# Design review: a nanobody against a DUF1902 domain-containing protein

The surface covered by this nanobody, on a DUF1902 domain-containing protein from Cyanophyceae, consisted of several β-strands, their connecting loops and a neighbouring helix. It mixed hydrophobic side chains with acidic ones and left some backbone free for hydrogen bonding. All structures and effects on binding described here came from computational prediction, and none was measured in a laboratory.

Target sequence: MERVVKNVSMVNPHRYKVEAFWDQDAEVWIAQSEDVAGLVTESPTLEELTLKLKQMIPELLVANHLITPNTRQSITFELTTRREEYISVA

Starting nanobody: QVQLQESGGGLVQPGGSLRLSCAASGFTSSKYILSWVRQAPGEGREWVSYISGSGRFTYYADSVKGRFTIARDNVKNTLYLLMDSLKSDDTAVYYCARRSPGGYLYLDLSDYDVWGQGTQVTVSS

Folding the sequences together gives this model.
């Protein structure tokens, strides 16, 4: 009989981390995730990317057997973005 | 005359290494996301790895993660795949492919509009 399981991380809502990077040569935001296997996609804007991620994350989690369809549990994701720009000062 | 041409395939023993090259011509490759895709005998095509236009961002299929390295040289317009710790399951024709902008998922091979002819990699004792 299990008596002790006091792990705060076990009771927190599952949060999936997604990183997006601006690729200046291809002119798109590229998203990938170590938390969601197979998640690699792109969009020209963060708004479009966010809409894609809302669709893709549940699809990939079901395909990877990490959730079942019709789960009543909420899923959250955190999108972290990074964009590097070069500025020439003459 | 948009072309991709692979080279560097061959016969190698398990645990060996190979470096594949893909020469791009007829377009500026740094404007595009490029992938390696492989096809084992009698199987469908399996996405292996992608690299961003700048070369700064990469992603790998779980089956090759930690063993394969994708890289590109945008001055030479060339894509590379360094394969280490090769296994018999890596035996396949390896293709480089150019992704059309605006696709849904990098694993969706229908979003790739230019394909090379492939180079054979055979891993056997």

Numbering runs sequentially along each chain and follows no antibody scheme. In the starting model, the binder's CDR2 hydrogen-bonded to target D23 through S52 and S54, and laid aromatic side chains across the strands. CDR3 ran along target V40, T41 and E42 and reached the helix at M56 and E59. Each variant was built on the best design so far, called the incumbent, and compared with it.

## 1. Y106V

With Y106V, the nanobody was predicted to bind far better. The CDR3 tyrosine had lain against target V40, T41 and E42 while its backbone hydrogen-bonded to that of V40. Valine kept all of this except the contact with E42, and neighbouring binder L107 settled onto V40. A compact, β-branched residue favours an extended backbone, so valine probably suited this strand pairing better than a bulky ring. The variant became the incumbent.

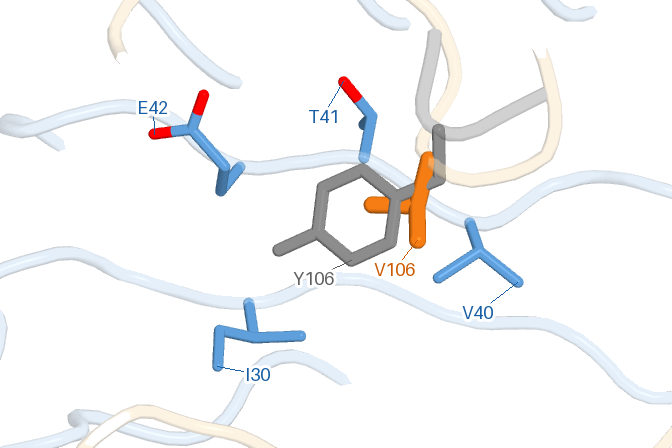
Y106V beside target I30, V40, T41 and E42, with the old side chain in gray, the new one in orange and target residues in blue. Here and below, any dashes link polar atoms that lie close in one sampled model; the discussion ignores those that don't recur across predictions.

## 2. L109V

L109V was classed as neutral for predicted affinity. Neither leucine nor valine at this CDR3 position made a lasting contact with the target, so shortening the side chain apparently changed little at the interface. The edit was not kept.

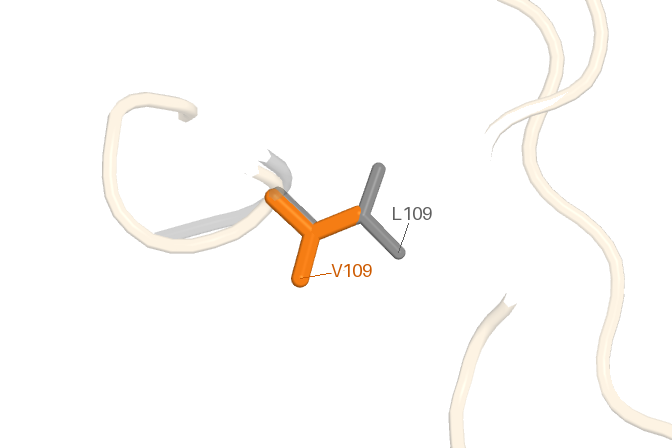
L109V, with no target residue near enough to be drawn.

## 3. L107I

The modelled interaction of the L107I variant roughly matched the incumbent's in strength. Leucine in CDR3 had rested on target V40, whereas isoleucine only grazed G38. That contact with V40 therefore seemed dispensable, which also made it an unlikely sole explanation for the gain from Y106V. The incumbent stayed.

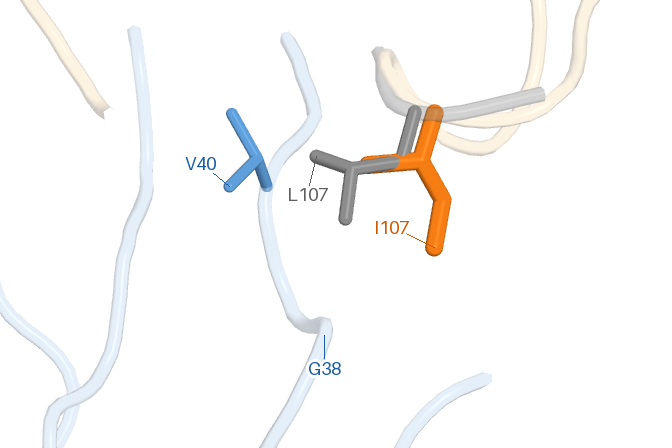
L107I near target G38 and V40.

## 4. F57K+G102H+L105Y

By the model's reckoning, F57K+G102H+L105Y was a weaker binder than the incumbent. In CDR2, lysine retained phenylalanine's contact with target F21 but not with D23. In CDR3, H102 lost the backbone hydrogen bond that glycine had made to target E42, while Y105 kept leucine's packing against M56 and L60 and added a hydrogen bond to E59. The losses may have outweighed the new bond, although the effects of the edits could not be separated. None was retained.

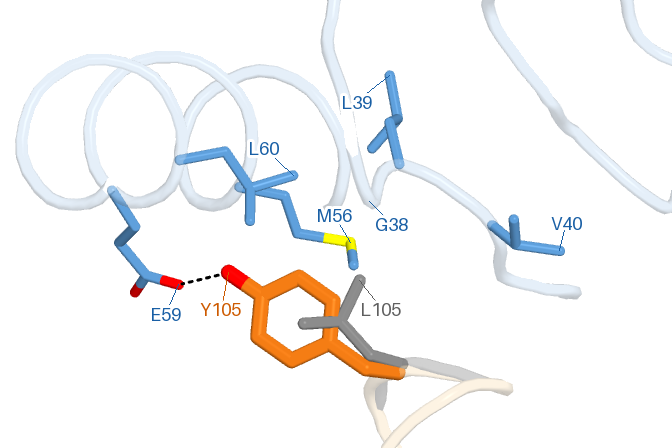
L105Y among target residues including L39, M56, E59 and L60.

## 5. T58A

As for T58A, the binder ended up with about the same predicted affinity. Both threonine and alanine at this CDR2 position only brushed target Q32, suggesting that the hydroxyl contributed little. Adjacent binder F57 lost its contact with target D23 at no evident cost. The incumbent was unchanged.

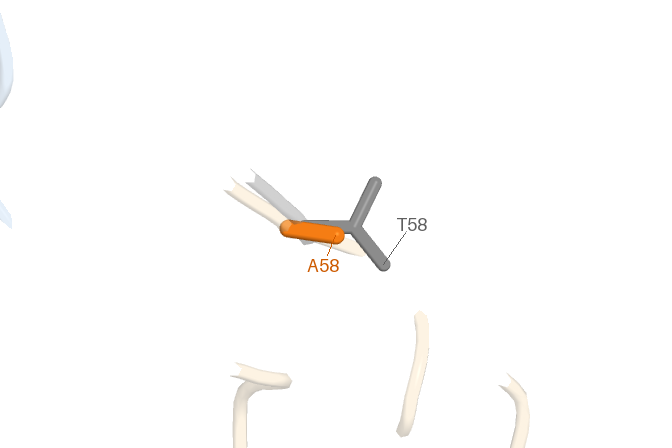
T58A, with no target residue within drawing distance.

## 6. K31D+F57L+G102I

The prediction classed K31D+F57L+G102I as strongly affinity-reducing. In the incumbent, K31 in CDR1 had skimmed target D25 and A26, F57 had touched F21 and D23, and the backbone of G102 had bonded to E42. The variant could not be placed reliably, so its contacts were unknown. An aspartate near acidic D25, or a branched residue replacing a flexible glycine, could have been unfavourable, but neither was tested alone. The set was discarded.

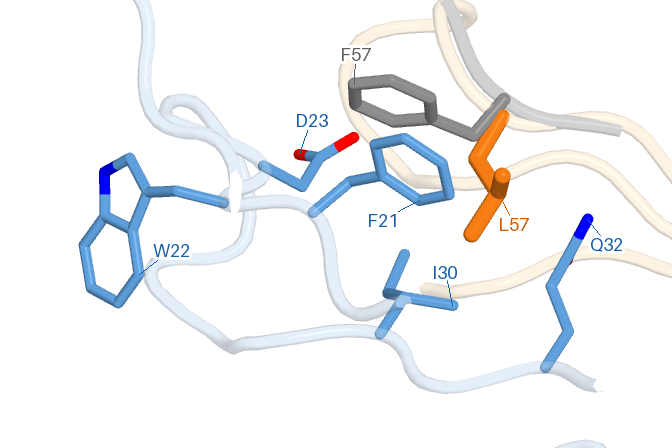
F57L, overlaid on the incumbent's pose, near target F21, D23, I30 and Q32.

## 7. S52R

The computed interaction of the S52R variant lost a great deal of strength against the incumbent. The CDR2 serine had sat against target D23 and hydrogen-bonded to it. Arginine formed salt bridges with D23 and E42 and touched I30, as binder F57 now did too.

Around it, however, binder S54 lost its backbone bond to target D23, binder S30 left D25, and binder Y50 left I30. The long side chain probably pushed its neighbours out of position, a cost that complementary charge did not repay. Serine stayed.

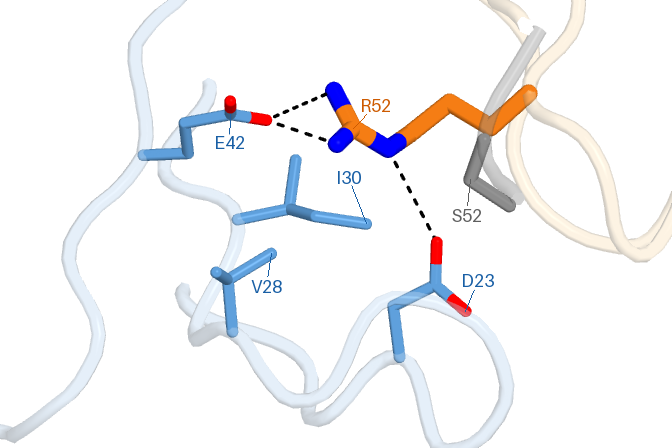
S52R with target D23, V28, I30 and E42.

## 8. S30K+S54R+Y59T

The model rated S30K+S54R+Y59T a weaker binder than the incumbent. K30 in CDR1 and R54 in CDR2 both added salt bridges to target D25, which the serines had simply touched, but position 54 gave up its side-chain hydrogen bond to D23. T59 traded tyrosine's packing on target Q32 and V40 for a hydrogen bond to Q32. Binder F57 and V106 also lost contact with D23 and T41, respectively. Exposed salt bridges often yield little because water competes for the charges, which may explain why they did not offset these losses. The edits were dropped.

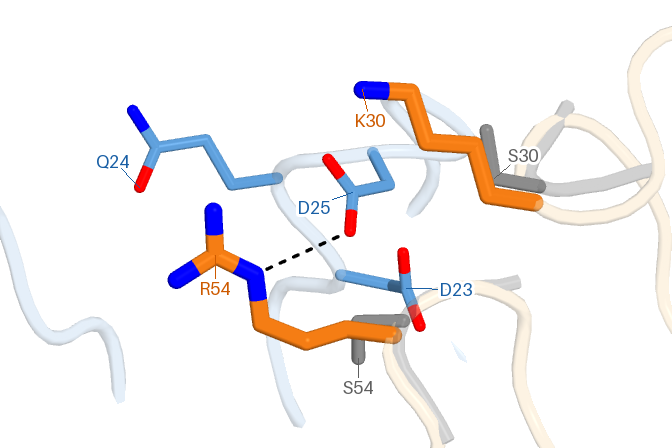
S54R and S30K beside target D23, Q24 and D25.

## 9. S54T+Y104K+L107I

With S54T+Y104K+L107I, the nanobody was expected to bind about as well as before. Threonine, which also carries a hydroxyl, preserved both of serine's hydrogen bonds to target D23. In CDR3, K104 kept the backbone bond to target T41, but replaced tyrosine's packing on the helix and hydrogen bond to E59 with a salt bridge to E59. I107 again lacked leucine's contact with target V40, and binder I33 gained one with I30. The edits may have been individually mild or may have cancelled out. The incumbent remained.

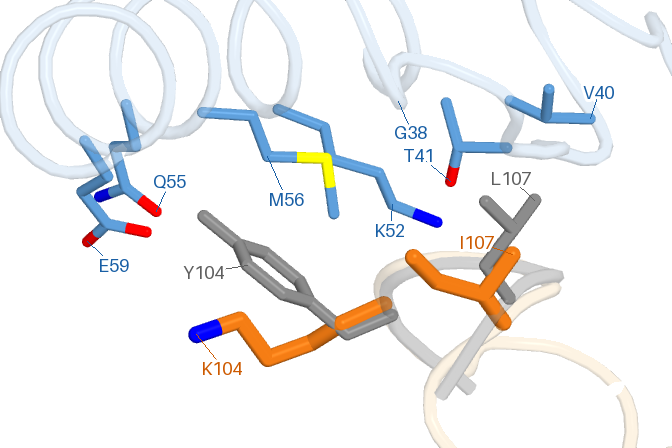
Y104K and L107I with target residues including G38, V40, T41, M56 and E59.

## 10. Y50D+Y59Q+L107Y

Y50D+Y59Q+L107Y was classed as sharply lowering predicted affinity. All three original side chains had touched target V40, with Y50 also resting on I30 and both CDR2 tyrosines engaging Q32. No dependable binding geometry emerged for the variant. Removing two rings from a partly hydrophobic patch while adding negative charge near an acidic surface was a plausible cause, though no single edit could be blamed. None went forward.

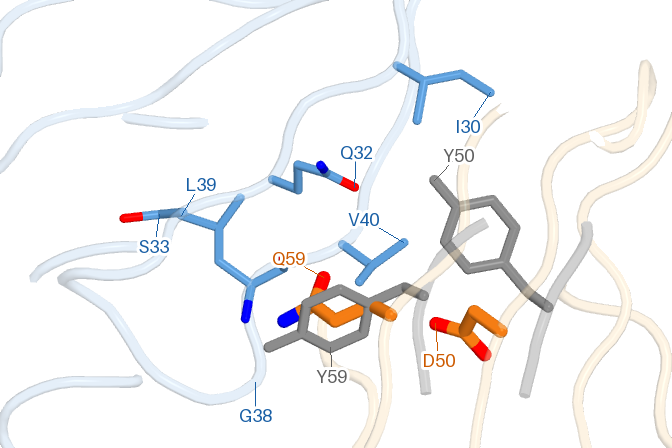
Y59Q and Y50D near target I30, Q32, G38 and V40.

## 11. R56K

The R56K variant's predicted interaction stayed about as strong as the incumbent's. Lysine at this CDR2 position reproduced arginine's salt bridge with target E84, so either positive side chain appeared adequate. Because the bridge survived, its own worth was not tested. Arginine was retained.

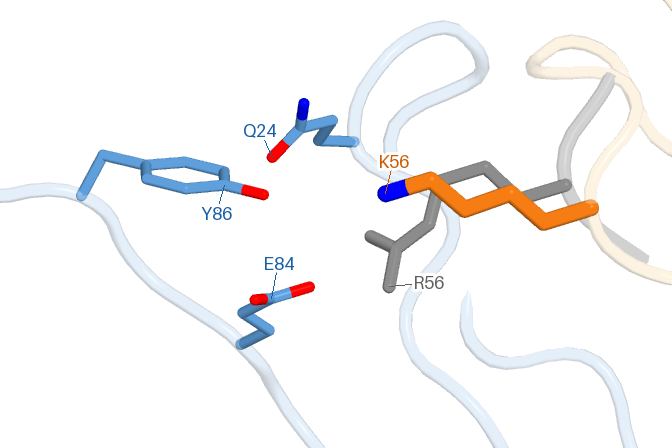
R56K with target Q24, E84 and Y86.

## 12. S52Y

By the model's estimate, S52Y was a much weaker binder than the incumbent. Tyrosine leaned on target I30 and lost serine's hydrogen bond and packing with D23. Binder Y50, S54 and R99 also lost their packing against target I30, D25 and E42, respectively. Together with S52R, this suggested a site too tight for a large side chain, whether charged or aromatic. The edit was rejected.

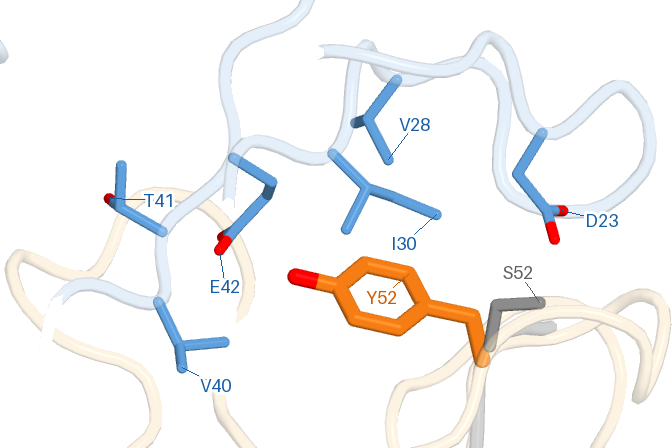
S52Y among target residues including D23, V28, I30 and E42.

## 13. S54F

As for S54F, the nanobody ended up binding worse in the prediction. Phenylalanine kept the backbone bond to target D23 and lay against Q24 and D25, but had no hydroxyl for the side-chain bond to D23. Elsewhere, binder I33 gained contact with target I30 and binder F57 lost contact with D23. The missing hydroxyl was a likely cause, consistent with the earlier combinations containing threonine or arginine here. Serine was kept.

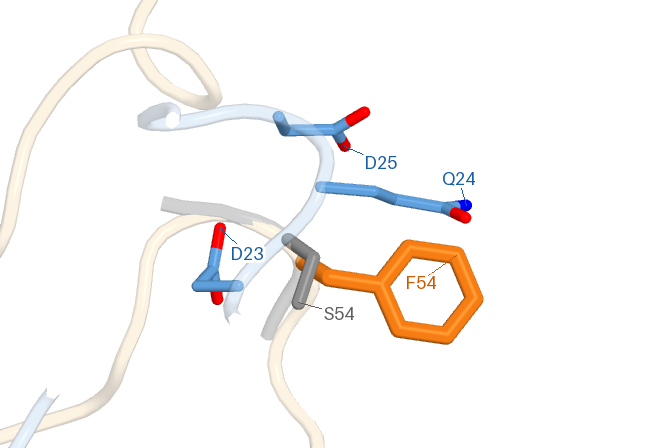
S54F beside target D23, Q24 and D25.

## 14. S52L+Y59N+G103Y

The computed classification of S52L+Y59N+G103Y was strongly affinity-reducing. Binder S52 had bonded to target D23, Y59 had covered Q32 and V40, and the backbone of G103 in CDR3 had bonded to target K52. The variant's placement was too uncertain to read new contacts from. Leucine at binder position 52 fitted the earlier pattern of poorly tolerated bulk, but either accompanying edit could have contributed. The incumbent stood.

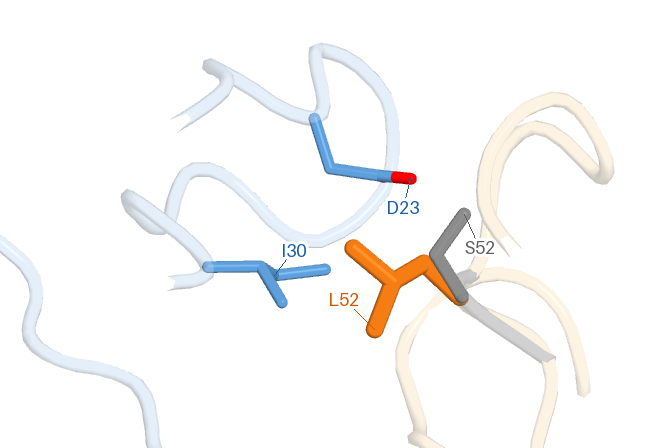
S52L, superimposed on the incumbent's pose, with target D23 and I30.

## 15. V106E

The modelled interaction of the V106E variant was far weaker than the incumbent's. Glutamate still touched target V40 and hydrogen-bonded to its backbone, but valine's backbone-to-backbone pairing and contact with T41 were gone. Binder L105 slipped off target L60 and binder L107 off V40, while Y59 gained a bond to the backbone of target G38. A carboxylate probably suited this hydrophobic spot poorly and disturbed the adjoining stretch of CDR3. Valine stayed.

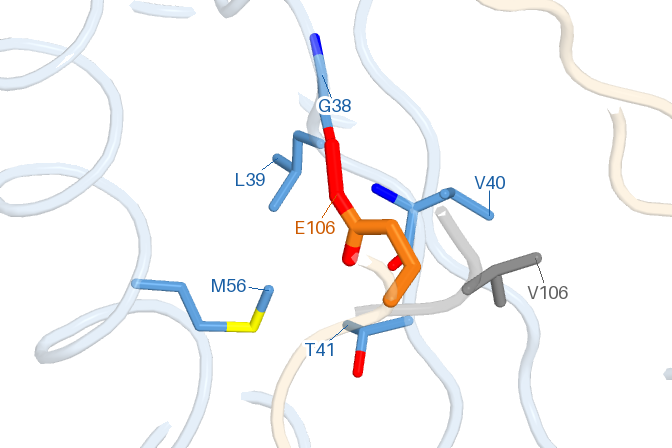
V106E with target G38, L39, V40, T41 and M56.

## 16. I33S

By the model's reckoning, I33S was a stronger binder than the incumbent. The CDR1 isoleucine had pressed a nonpolar side chain against target E42, and serine offered a hydrogen bond instead. Binder Y50 shifted from target Q32 and V40 to touch and hydrogen-bond to E42 as well. Binder F57 reached I30, and R99 lost its packing against E42. Giving the glutamate hydroxyl partners probably accounted for the gain. This variant, carrying I33S+Y106V, became the incumbent.

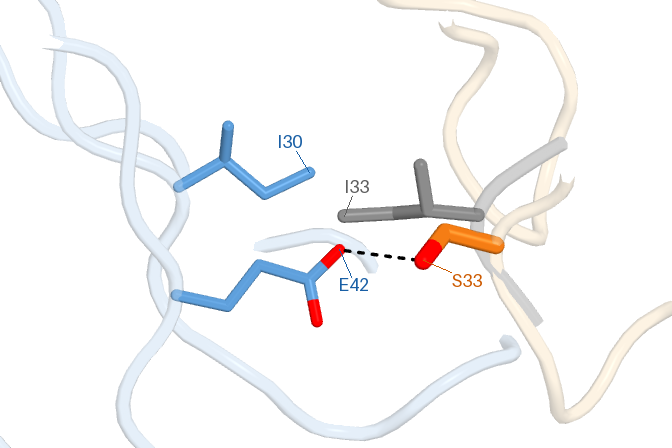
I33S beside target I30 and E42.

## 17. L34M+P101R+L107I

With L34M+P101R+L107I, the nanobody was predicted to bind better. Position 34 in CDR1 made no stable target contact before or after, and position 107 lost its faint contact with target G38. In CDR3, R101 hydrogen-bonded to the backbone of target A26, where proline had made no lasting contact. Binder F57 also moved from target D23 onto Q32 and V40. The arginine's bond was the most direct explanation, but P101R was never tested alone and indirect effects remained possible. All three edits entered the new incumbent.

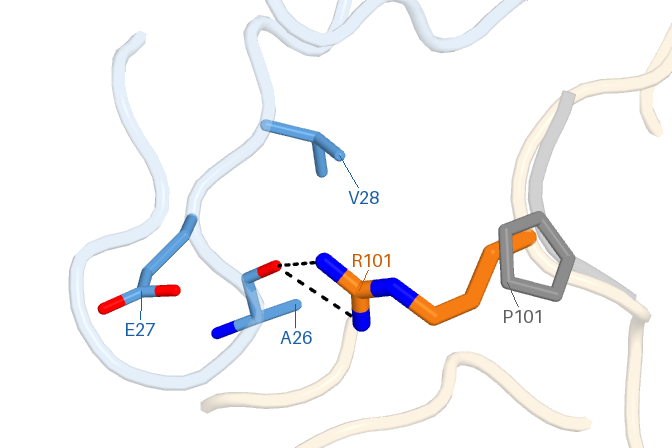
P101R near target A26, E27 and V28.

## 18. S110D

S110D was classed as affinity-neutral by the model. Neither serine nor aspartate at this CDR3 position held a contact with the target, so the added negative charge presumably lay too far from the acidic surface to matter. The edit was not adopted.

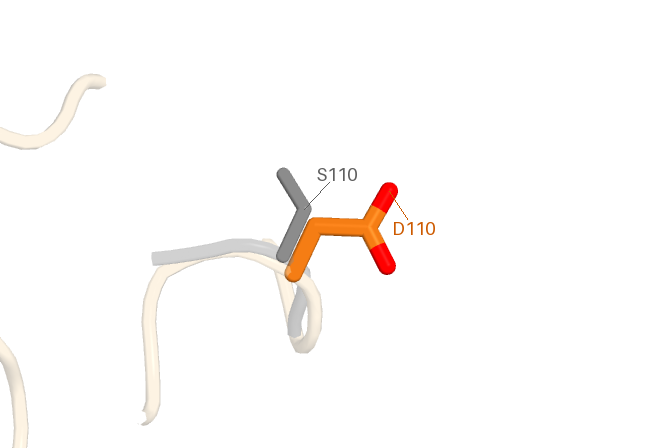
S110D, with no target residue close enough to appear.

## 19. Y104V+L105S+V106F

The predicted interaction of Y104V+L105S+V106F fell far short of the incumbent's strength. Binder Y104 had rested on target Q55 and M56 and bonded to T41 and E59, L105 had nestled against L39, M56 and L60, and V106 had paired with V40. The model found no trustworthy arrangement for the variant. Shrinking the two helix-facing side chains while returning a ring to position 106 plausibly undid the fit of CDR3, although each edit's share was unknown. The set was discarded.

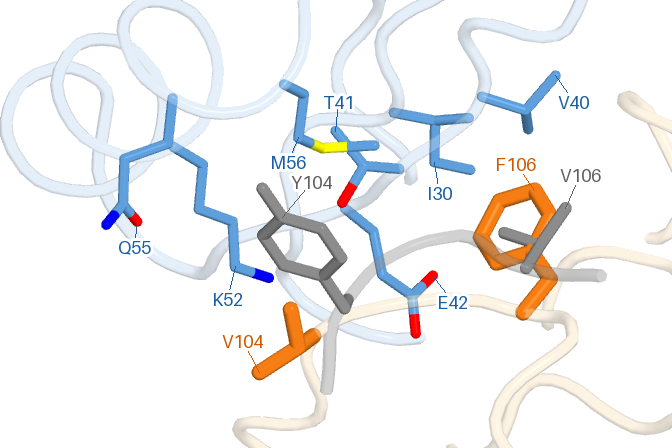
Y104V and V106F with target residues including V40, T41, Q55 and M56.

## The final design

The best design was variant 17, which carried I33S+L34M+P101R+Y106V+L107I. It was predicted to bind far better than the starting nanobody, and its interface was modelled with confidence.

Final sequence: QVQLQESGGGLVQPGGSLRLSCAASGFTSSKYSMSWVRQAPGEGREWVSYISGSGRFTYYADSVKGRFTIARDNVKNTLYLLMDSLKSDDTAVYYCARRSRGGYLVIDLSDYDVWGQGTQVTVSS

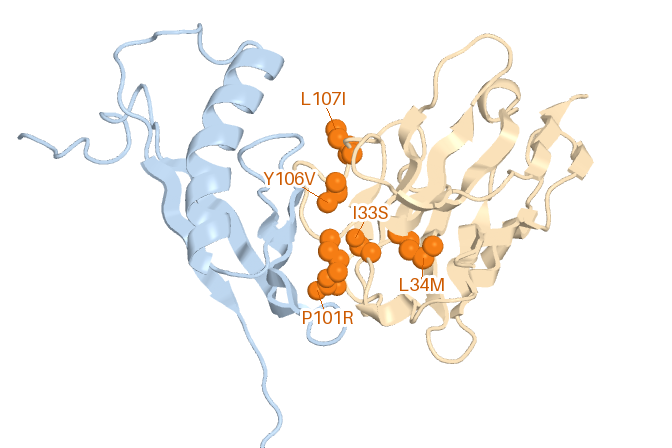
The whole final complex, with the target in pale blue, the binder in pale orange and side chains that differ from the start as orange spheres.

## What this target wanted from a binder

The predictions favoured a CDR3 that paired its backbone with the target strand at V40 and T41. At binder position 106, compact, hydrophobic valine did far better than tyrosine or glutamate. Beside it, Y104 and L105 covered the target helix around M56, although lysine at 104 was tolerated in one combination.

At the target's acidic residues, the predictions favoured small hydrogen-bond donors: binder S52 and S54 (possibly T54) for D23, and binder S33 for E42, supported by Y50 and the salt bridge from R99. Aromatic F57 and Y59 covered the hydrophobic patch around target I30 and V40, and R101 reached the backbone of target A26.

The clearest things to avoid were bulk at binder positions 52 and 54 and a negative charge at 106. New salt bridges did not rescue variants that lost existing hydrogen bonds to target D23. Replacing binder Y50, F57, Y59, G102 or G103 always accompanied weaker predicted binding, but was tried only in combinations. Modest edits at binder positions 56, 58, 107, 109 and 110 made little difference to the prediction.